Researcher: The target is 4a-hydroxytetrahydrobiopterin dehydratase from Parachlamydia acanthamoebae.

Target sequence: MDSQKGIKDLAQNDLSERAVVFQPLSKDQINHLILELGPNWSIDTTFTHIEKQLSFSNYMEGVDLVNWLARQAEEHNHHPDIYLGYKKMTLLLTTHNISALSLADFILAAKIEKYLSEHFN

Starting nanobody sequence: QVQLQESGGGLVQAGGSLRLSCAASGSTSSIQITGWYRQAPGKLRELVAAILNDGYIKYADSVKGRFTISRDNAKNTVYLQMNSLKAEDTAVYYCNAYAEGSTKTQNYWGQGTQVTVSS

Co-folded model of the target and the binder:
């Protein structure tokens, strides 16, 4: 319940709400935020991006997620790297223009988790 | 490589107490977060409590004031003291460690320990 409550709270944040949303995070901040996302996300050893790997029961579930993500990315001007393979996907989130993780990456990750819980559970 | 072993589960009357232990072995210096999750039949696994290397502790709202997480670094063991147990606490409890690997963080899980609270 509380891990899902934490995801809901993060997912409700507007990506354009404040400039601080796009500032670099410290390692301690990143570890606190990854706890809110839960154990299905990994952090690279340089603490510059977070990654999730997904598998799908059919190919079109991945395509649907790509289309939804593309709309989110264009609306909020924050674009994940999406690697779609056969019934597999790797999502890589980083704030490209600062070469670091920002709160925006974690907000987008939380919105992705909400989408997954609503559409693919 | 981190290996986790839970112990301390069992059957207890409502209002009673149990203490769970999670002993870590292997590359324990790489652990950043240690926590307890639980899963009841037909439900999603949920966070119960976690402790970070910086000493930050998070509890699920449903267990605040009743459960206490603690850590013994000398024994590489994390404890969950569960007081005032309720039927709703019945679940398999899993220890989790979030640890740095060679390229990215990895999650390690114990096999779980059953906690059953009878009324």
């Amino acid at each position: 319940m509380d891990s899902q409550k934490g995801i809901k709270d993060l997912a409700q944040n507007d990506l354009s709400e404040r400039a601080v949303v796009f500032q670099p995070l410290s390692k301690d901040q990143i570890n606190h935020l990854i706890l809110e996302l839960g154990p299905n996300w990994s952090i690279d050893t340089t603490f510059t991006h977070i990654e999730k790997q997904l598998s799908f029961s059919n190919y079109m579930e991945g395509v649907d997620l790509v289309n939804w993500l593309a709309r989110q990315a264009e609306e909020h001007n924050h674009h994940p790297d999406i690697y779609l393979g056969y019934k597999k996907m790797t999502l890589l989130l980083t704030t490209h223009n600062i070469s670091a993780l920002s709160l925006a990456d974690f907000i987008l990750a939380a919105k992705i988790e909400k989408y997954l819980s609503e559409h693919f559970n | 490589q981190v290996q986790l072993q839970e112990s301390g589960g069992g059957l207890v009357q409502a209002g009673g107490s149990l203490r769970l232990s999670c002993a870590a072995s292997g590359s324990t210096s790489s652990i950043q977060i240690t926590g307890w999750y639980r899963q009841a039949p037909g439900k999603l696994r949920e966070l119960v409590a976690a402790i970070l290397n910086d000493g930050y502790i998070k509890y699920a709202d449903s267990v605040k004031g009743r459960f206490t997480i603690s850590r013994d670094n000398a024994k590489n063991t994390v404890y969950l003291q569960m007081n005032s147990l309720k039927a709703e606490d019945t679940a398999v409890y899993y220890c989790n460690a979030y640890a740095e690997g060679s390229t990215k963080t990895q999650n390690y899980w114990g096999q779980g320990t059953q906690v059953t609270v009878s009324s």

Modeller: All structures and binding effects discussed here are predicted by computation, not measured in a laboratory.

Researcher: Numbering sequentially along each chain, the first round puts histidine in place of the binder's Leu52, a CDR2 residue resting against the target's Asn31 and His32. What happens?

Modeller: Predicted binding is weaker. His52 keeps the contact with Asn31 but loses His32, while the binder's Tyr56 picks up the target's Leu35. A rigid, polar ring probably fits this helix less well than an aliphatic side chain.

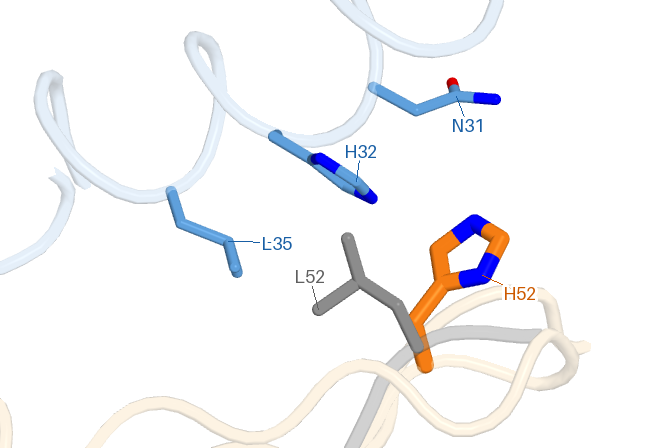
Histidine in place of Leu52 near the target's Asn31, His32 and Leu35, with the old side chain gray, the new one orange and target residues blue. Here and below, any dashes link polar atoms that lie close in one sampled model; the discussion ignores those that don't recur across predictions.

Researcher: What about aspartate in place of Leu52, serine in place of Lys58 and leucine in place of Tyr59? Lys58 lies against the target's Leu35 and forms a salt bridge with Glu36, while Tyr59 only grazes Asp2.

Modeller: Predicted binding is much weaker, and no reliable binding arrangement emerges. Putting a charge where leucine packed could be costly, but the three mutations cannot be judged separately.

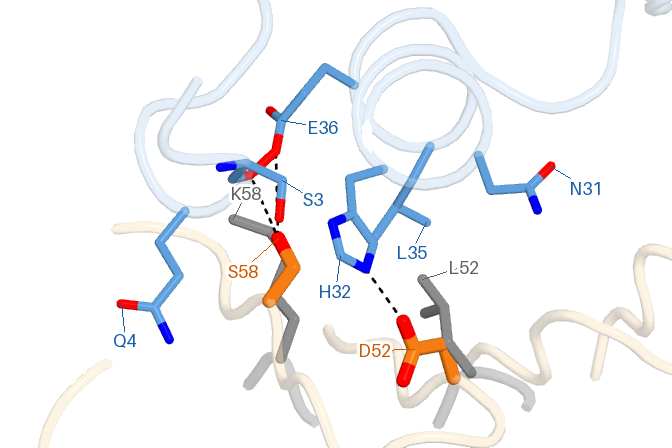
Serine in place of Lys58 and aspartate in place of Leu52, with the target's Asn31, His32, Leu35 and Glu36.

Researcher: Also in CDR2, Tyr56 leans on the target's His32. How does threonine do there?

Modeller: It gives weaker predicted binding. Thr56 still touches His32, so the contacts alone don't explain the drop. A broad aromatic ring may cover the histidine better.

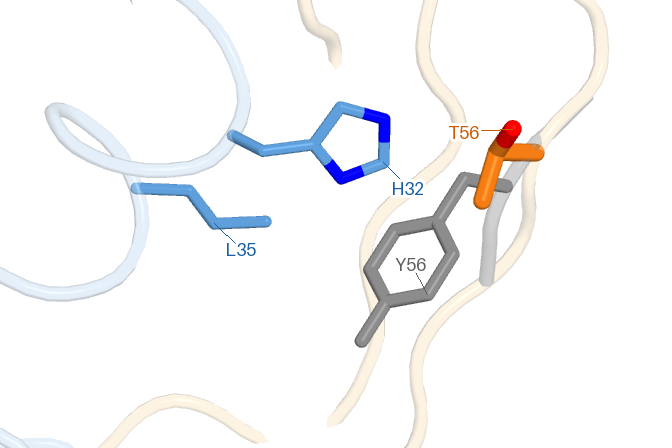
Threonine in place of Tyr56, beside the target's His32 and Leu35.

Researcher: In CDR3, Ser102 just brushes the target's Thr45. What does glutamate in its place do?

Modeller: Predicted binding is essentially unchanged, and the parent sequence stays. Glu102 is equally peripheral, so its charge probably has little to act on.

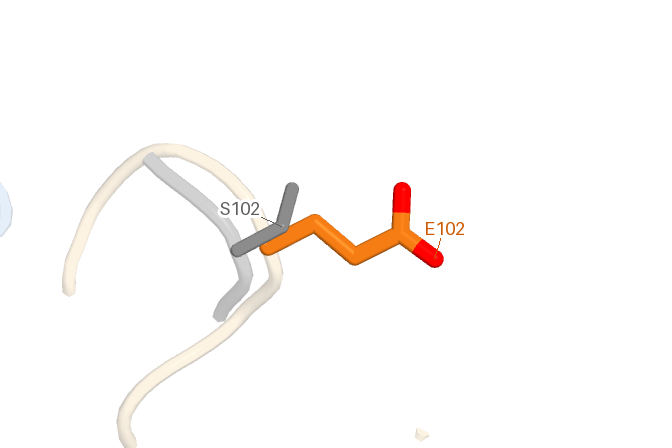
Glutamate in place of Ser102, with no target residue near enough to draw.

Researcher: The next round combines methionine in place of Tyr98, aspartate in place of Lys104 and valine in place of Asn107, all in CDR3. Tyr98 contacts the target's Ile34 and Ile43 and hydrogen-bonds to the Trp41 backbone. Lys104 touches Ser42 and pairs with Glu51, and Asn107 sits against Pro39, bonding to its backbone.

Modeller: Predicted binding is far weaker, with no dependable placement of the nanobody. The new side chains cannot reproduce those polar interactions, which may be why, though the share of each is unknown.

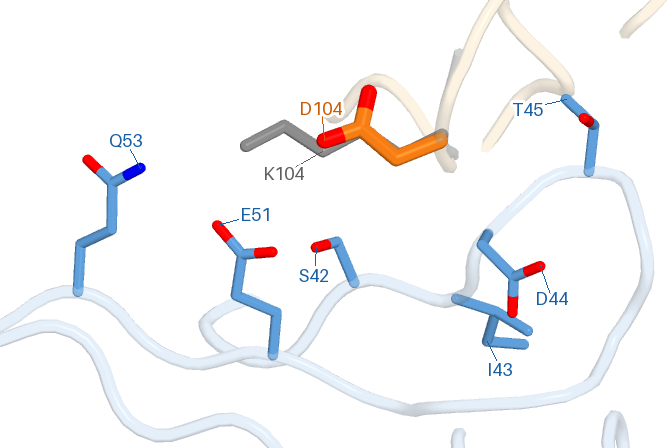
Aspartate in place of Lys104, with the target's Ser42 to Thr45, Glu51 and Gln53.

Researcher: Consider proline in place of Asp54, alanine in place of Thr103 and glycine in place of Lys104. Asp54, in CDR2, hydrogen-bonds to the target's His32 and lies near the like-charged Asp28. Thr103 pairs backbone to backbone with Thr45, and Lys104 has its salt bridge to Glu51.

Modeller: Together they make predicted binding weaker. Pro54 has no lasting contact, and Ala103 and Gly104 only skim the target loop around Ile43 and Thr45. Tyr56 gains the target's Leu35, but that seemingly cannot offset the lost hydrogen bonds and salt bridge.

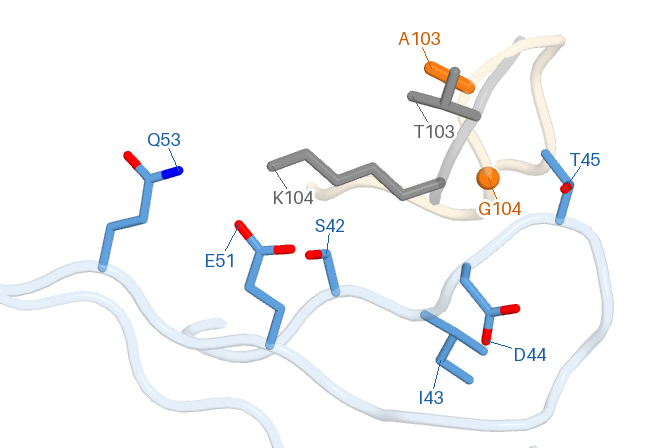
Glycine in place of Lys104 and alanine in place of Thr103, near the target's Ser42 to Thr45 and Glu51.

Researcher: And tyrosine in place of both Leu52 and Thr103, with serine in place of Glu100? Leu52 contacts the target's Asn31 and His32, Thr103 bonds to the Thr45 backbone, and Glu100, in CDR3, forms a salt bridge with Lys27.

Modeller: Predicted binding is much weaker, and the complex has no trustworthy arrangement. The added rings may crowd the interface, but no single mutation can be blamed.

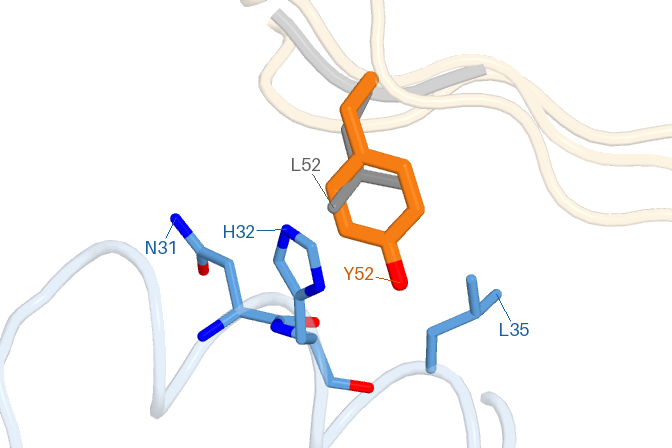
Tyrosine in place of Leu52, laid onto the earlier design's pose beside the target's Asn31, His32 and Leu35.

Researcher: What about just alanine in place of Glu100, the partner of the target's Lys27?

Modeller: Predicted binding is stronger, and this becomes the parent sequence. Ala100 makes no steady contact, and the target's Pro39 now meets the binder's Tyr98 instead of Trp109. These contacts don't clearly explain the gain. An exposed salt bridge can be worth little, since both charges give up some contact with water, and alanine may let CDR3 settle better.

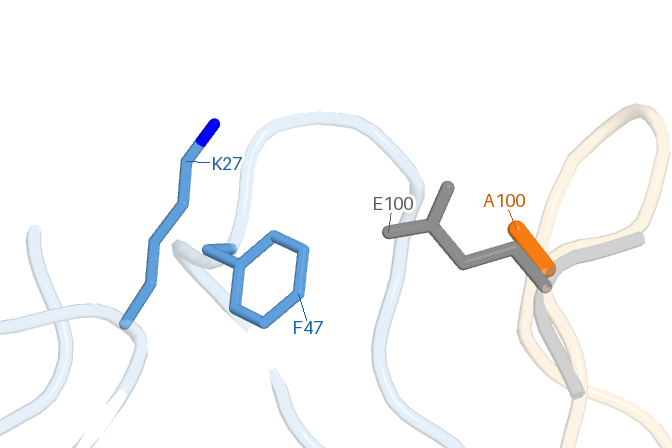
Alanine in place of Glu100, with the target's Lys27 and Phe47.

Researcher: With Ala100 carried forward, how does valine fare in place of Leu52, which still touches the target's Asn31 and His32?

Modeller: Again predicted binding is stronger, so Val52 joins the parent sequence. It contacts only His32, and Tyr98 lets go of the target's Pro39. Given the histidine result, I infer that a compact, nonpolar side chain fits best here. Valine's preference for extended backbone may also help.

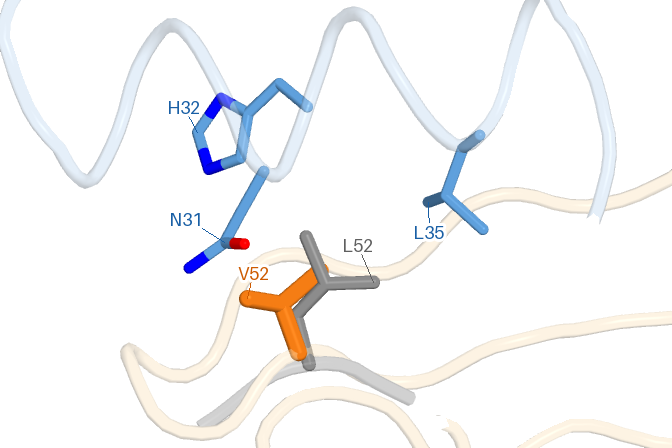
Valine in place of Leu52, beside the target's Asn31, His32 and Leu35.

Researcher: Next come histidine in place of Ile33, serine in place of Lys58 and lysine in place of Tyr59. Ile33, in CDR1, rests on the target's Leu35. Lys58 touches Leu35 and forms its salt bridge with Glu36, and Tyr59 has no stable contact.

Modeller: The trio gives stronger predicted binding, and all three enter the parent sequence. His33 and Ser58 both contact Leu35, while Lys59 stays clear of the target. Glu36 now accepts hydrogen bonds from Ser58 and Tyr56, although the binder's Asp54 stops packing against Asp28 and Tyr98 leaves Ile43. The two hydroxyls may serve Glu36 better than a flexible lysine, but no mutation earns the credit alone.

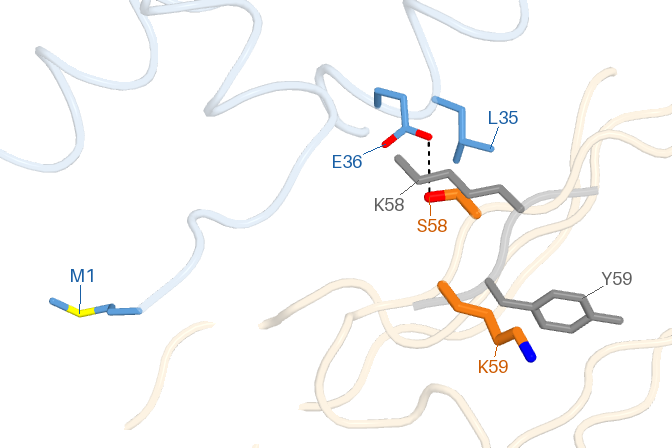
Serine in place of Lys58 and lysine in place of Tyr59, with the target's Met1, Leu35 and Glu36.

Researcher: Now take glutamate in place of Tyr56, phenylalanine in place of Ser58 and tyrosine in place of Thr105. Tyr56 and Ser58 share the target's Leu35 and Glu36, and Tyr56 also covers His32. Thr105, in CDR3, hydrogen-bonds to the Ile43 backbone through its own backbone and side chain.

Modeller: Predicted binding is far weaker. Glu56 retains only His32. Phe58 reaches the target's Met1, Asp2 and Leu35, and Tyr105 keeps the backbone pairing while contacting Ile43, Thr45 and Phe47. However, both hydrogen bonds to Glu36 vanish, as do those from Tyr98 to Trp41 and Thr103 to Thr45. The extra packing apparently cannot replace them.

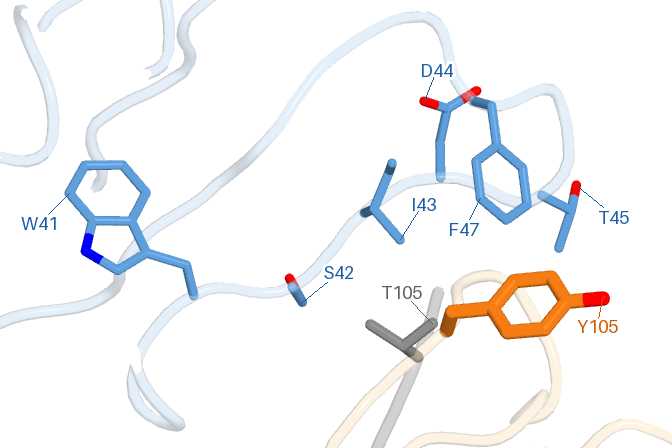
Tyrosine in place of Thr105, with the target's Trp41 to Thr45 and Phe47.

Researcher: What does aspartate in place of Lys104 do alone? The lysine lies against the target's Ser42 and pairs with Glu51.

Modeller: That one mutation leaves predicted binding much weaker. Asp104 sits close to Glu51, so attraction probably turns into repulsion. Elsewhere, Tyr98 gains a hydrogen bond to the target's Ile43 backbone, and the binder's Gln32 loses one to Asn31.

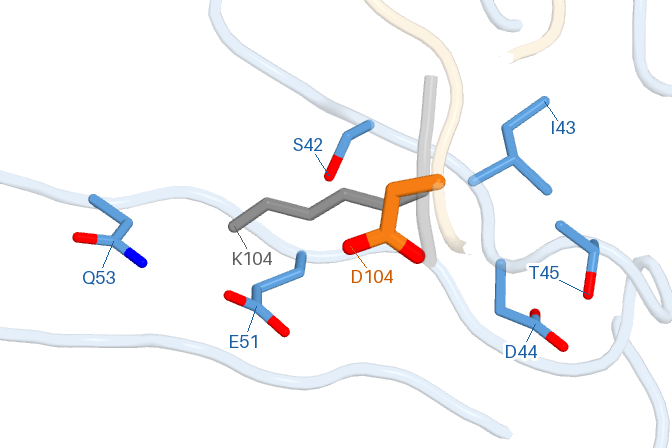
Aspartate in place of Lys104, near the target's Ser42, Glu51 and Gln53.

Researcher: And glutamine in place of Ser102, which hardly reaches the target's Thr45?

Modeller: Predicted binding stays about level, so the parent keeps serine. Gln102 also only brushes Thr45, suggesting, as glutamate did, a tolerant position.

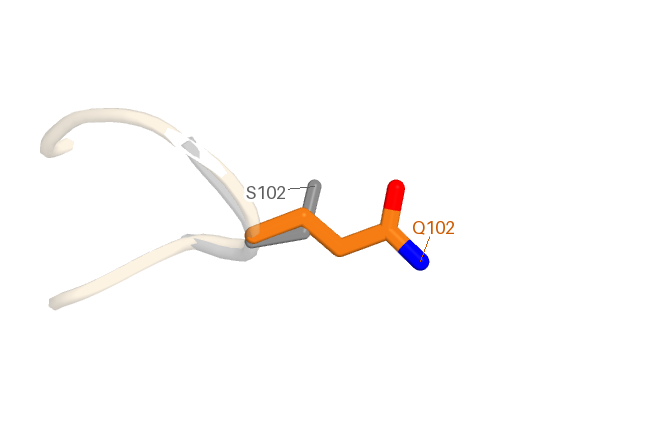
Glutamine in place of Ser102, with no target residue close enough to show.

Researcher: Another round puts tryptophan in place of both Tyr56 and Tyr98, and serine in place of Thr103. Tyr56 contacts the target's His32 and Leu35 and bonds to Glu36. Tyr98 touches Ile34 and bonds to the Trp41 backbone, and Thr103 pairs with Thr45.

Modeller: The result is much weaker predicted binding. Trp56 lies against His32, Leu35 and Glu36, Trp98 against Ile34 and Ile43, and Ser103 preserves the backbone pairing. Both tyrosine hydrogen bonds are gone, and the binder's Gln32 and Ser58 lose Asn31 and Leu35 respectively. The missing hydroxyls or the added bulk could be responsible.

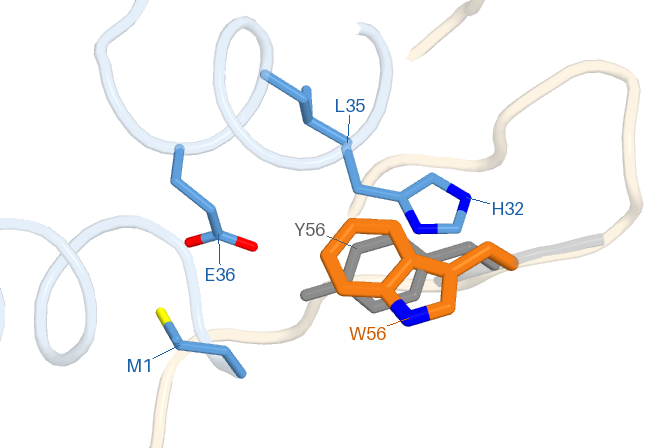
Tryptophan in place of Tyr56, with the target's Met1, His32, Leu35 and Glu36.

Researcher: What about methionine in place of Asp54, phenylalanine in place of Tyr56 and leucine in place of Tyr98? The old side chains hydrogen-bond to the target's His32, Glu36 and Trp41 backbone respectively, besides packing on the helix.

Modeller: Predicted binding is far weaker, and no convincing bound position is found. All three replacements are nonpolar, so the combined loss of hydrogen bonding is a plausible cause.

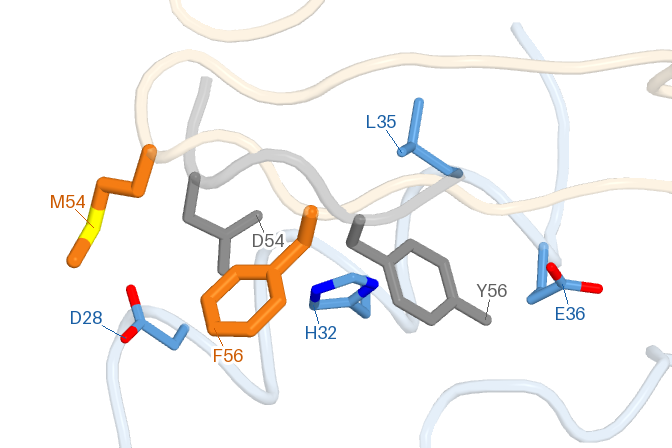
Phenylalanine in place of Tyr56 and methionine in place of Asp54, with the target's Asp28, His32, Leu35 and Glu36.

Researcher: How does arginine do in place of Tyr56, which spans the target's His32, Leu35 and Glu36?

Modeller: It makes predicted binding much weaker. Arg56 touches only His32 and forms no salt bridge with Glu36. The binder's Val52 loses its packing on His32, Asp54 its hydrogen bond to it, and Gln32 its bond to Asn31. Taken with the threonine result, this suggests the tyrosine ring helps seat its neighbours on the helix.

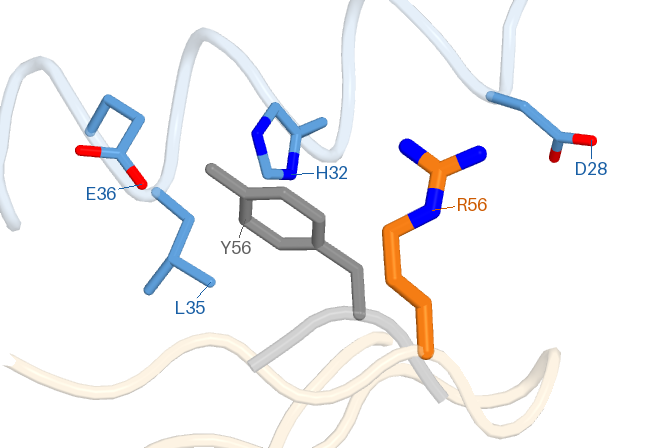
Arginine in place of Tyr56, near the target's Asp28, His32, Leu35 and Glu36.

Researcher: And asparagine in place of Asp54, which touches and hydrogen-bonds to the target's His32 while sitting near Asp28?

Modeller: Predicted binding is weaker. Asn54 merely grazes Asp28 and loses His32. The carboxylate's interaction with histidine seems to be worth more than relief from the nearby like charge.

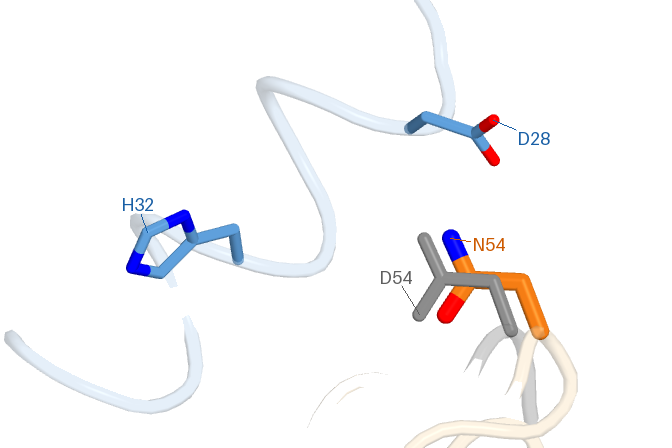
Asparagine in place of Asp54, with the target's Asp28 and His32.

Researcher: Which design is best overall?

Modeller: The parent sequence from round ten, carrying His33, Val52, Ser58, Lys59 and Ala100. Its predicted binding is much stronger than the starting design's, and its interface is modelled with confidence.

Final sequence: QVQLQESGGGLVQAGGSLRLSCAASGSTSSIQHTGWYRQAPGKLRELVAAIVNDGYISKADSVKGRFTISRDNAKNTVYLQMNSLKAEDTAVYYCNAYAAGSTKTQNYWGQGTQVTVSS

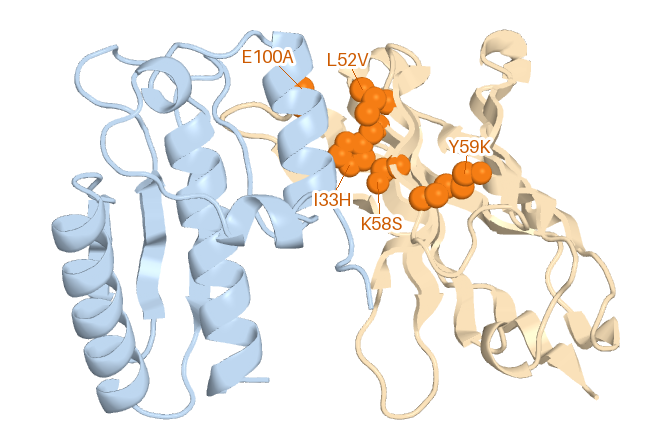
The whole final complex, with the target pale blue, the binder pale orange and side chains that differ from the start as orange spheres.

Researcher: What does this target want from a binder?

Modeller: Along the target helix from Asn31 to Glu36, the predictions favor compact valine at binder position 52, aspartate at 54 to engage His32, and tyrosine at 56 to cover His32 and Leu35. The hydroxyls of Tyr56 and Ser58 bond to Glu36, and His33 rests on Leu35, though the support for Ser58 and His33 comes only from a combined change.

Along the target loop from Pro39 to Thr45, they favor keeping CDR3's hydrogen bonds to the target backbone through Tyr98, Thr103, Thr105 and Asn107, although these were never changed singly. Position 104 is best left as lysine, facing the target's Glu51. Alanine is preferred over glutamate at 100, and 102 tolerates the polar residues tried.

They argue against a negative charge at 104, histidine at 52, asparagine at 54, and threonine or arginine at 56. Combinations that trade hydrogen bonds for bulkier or greasier side chains also fare poorly in the predictions.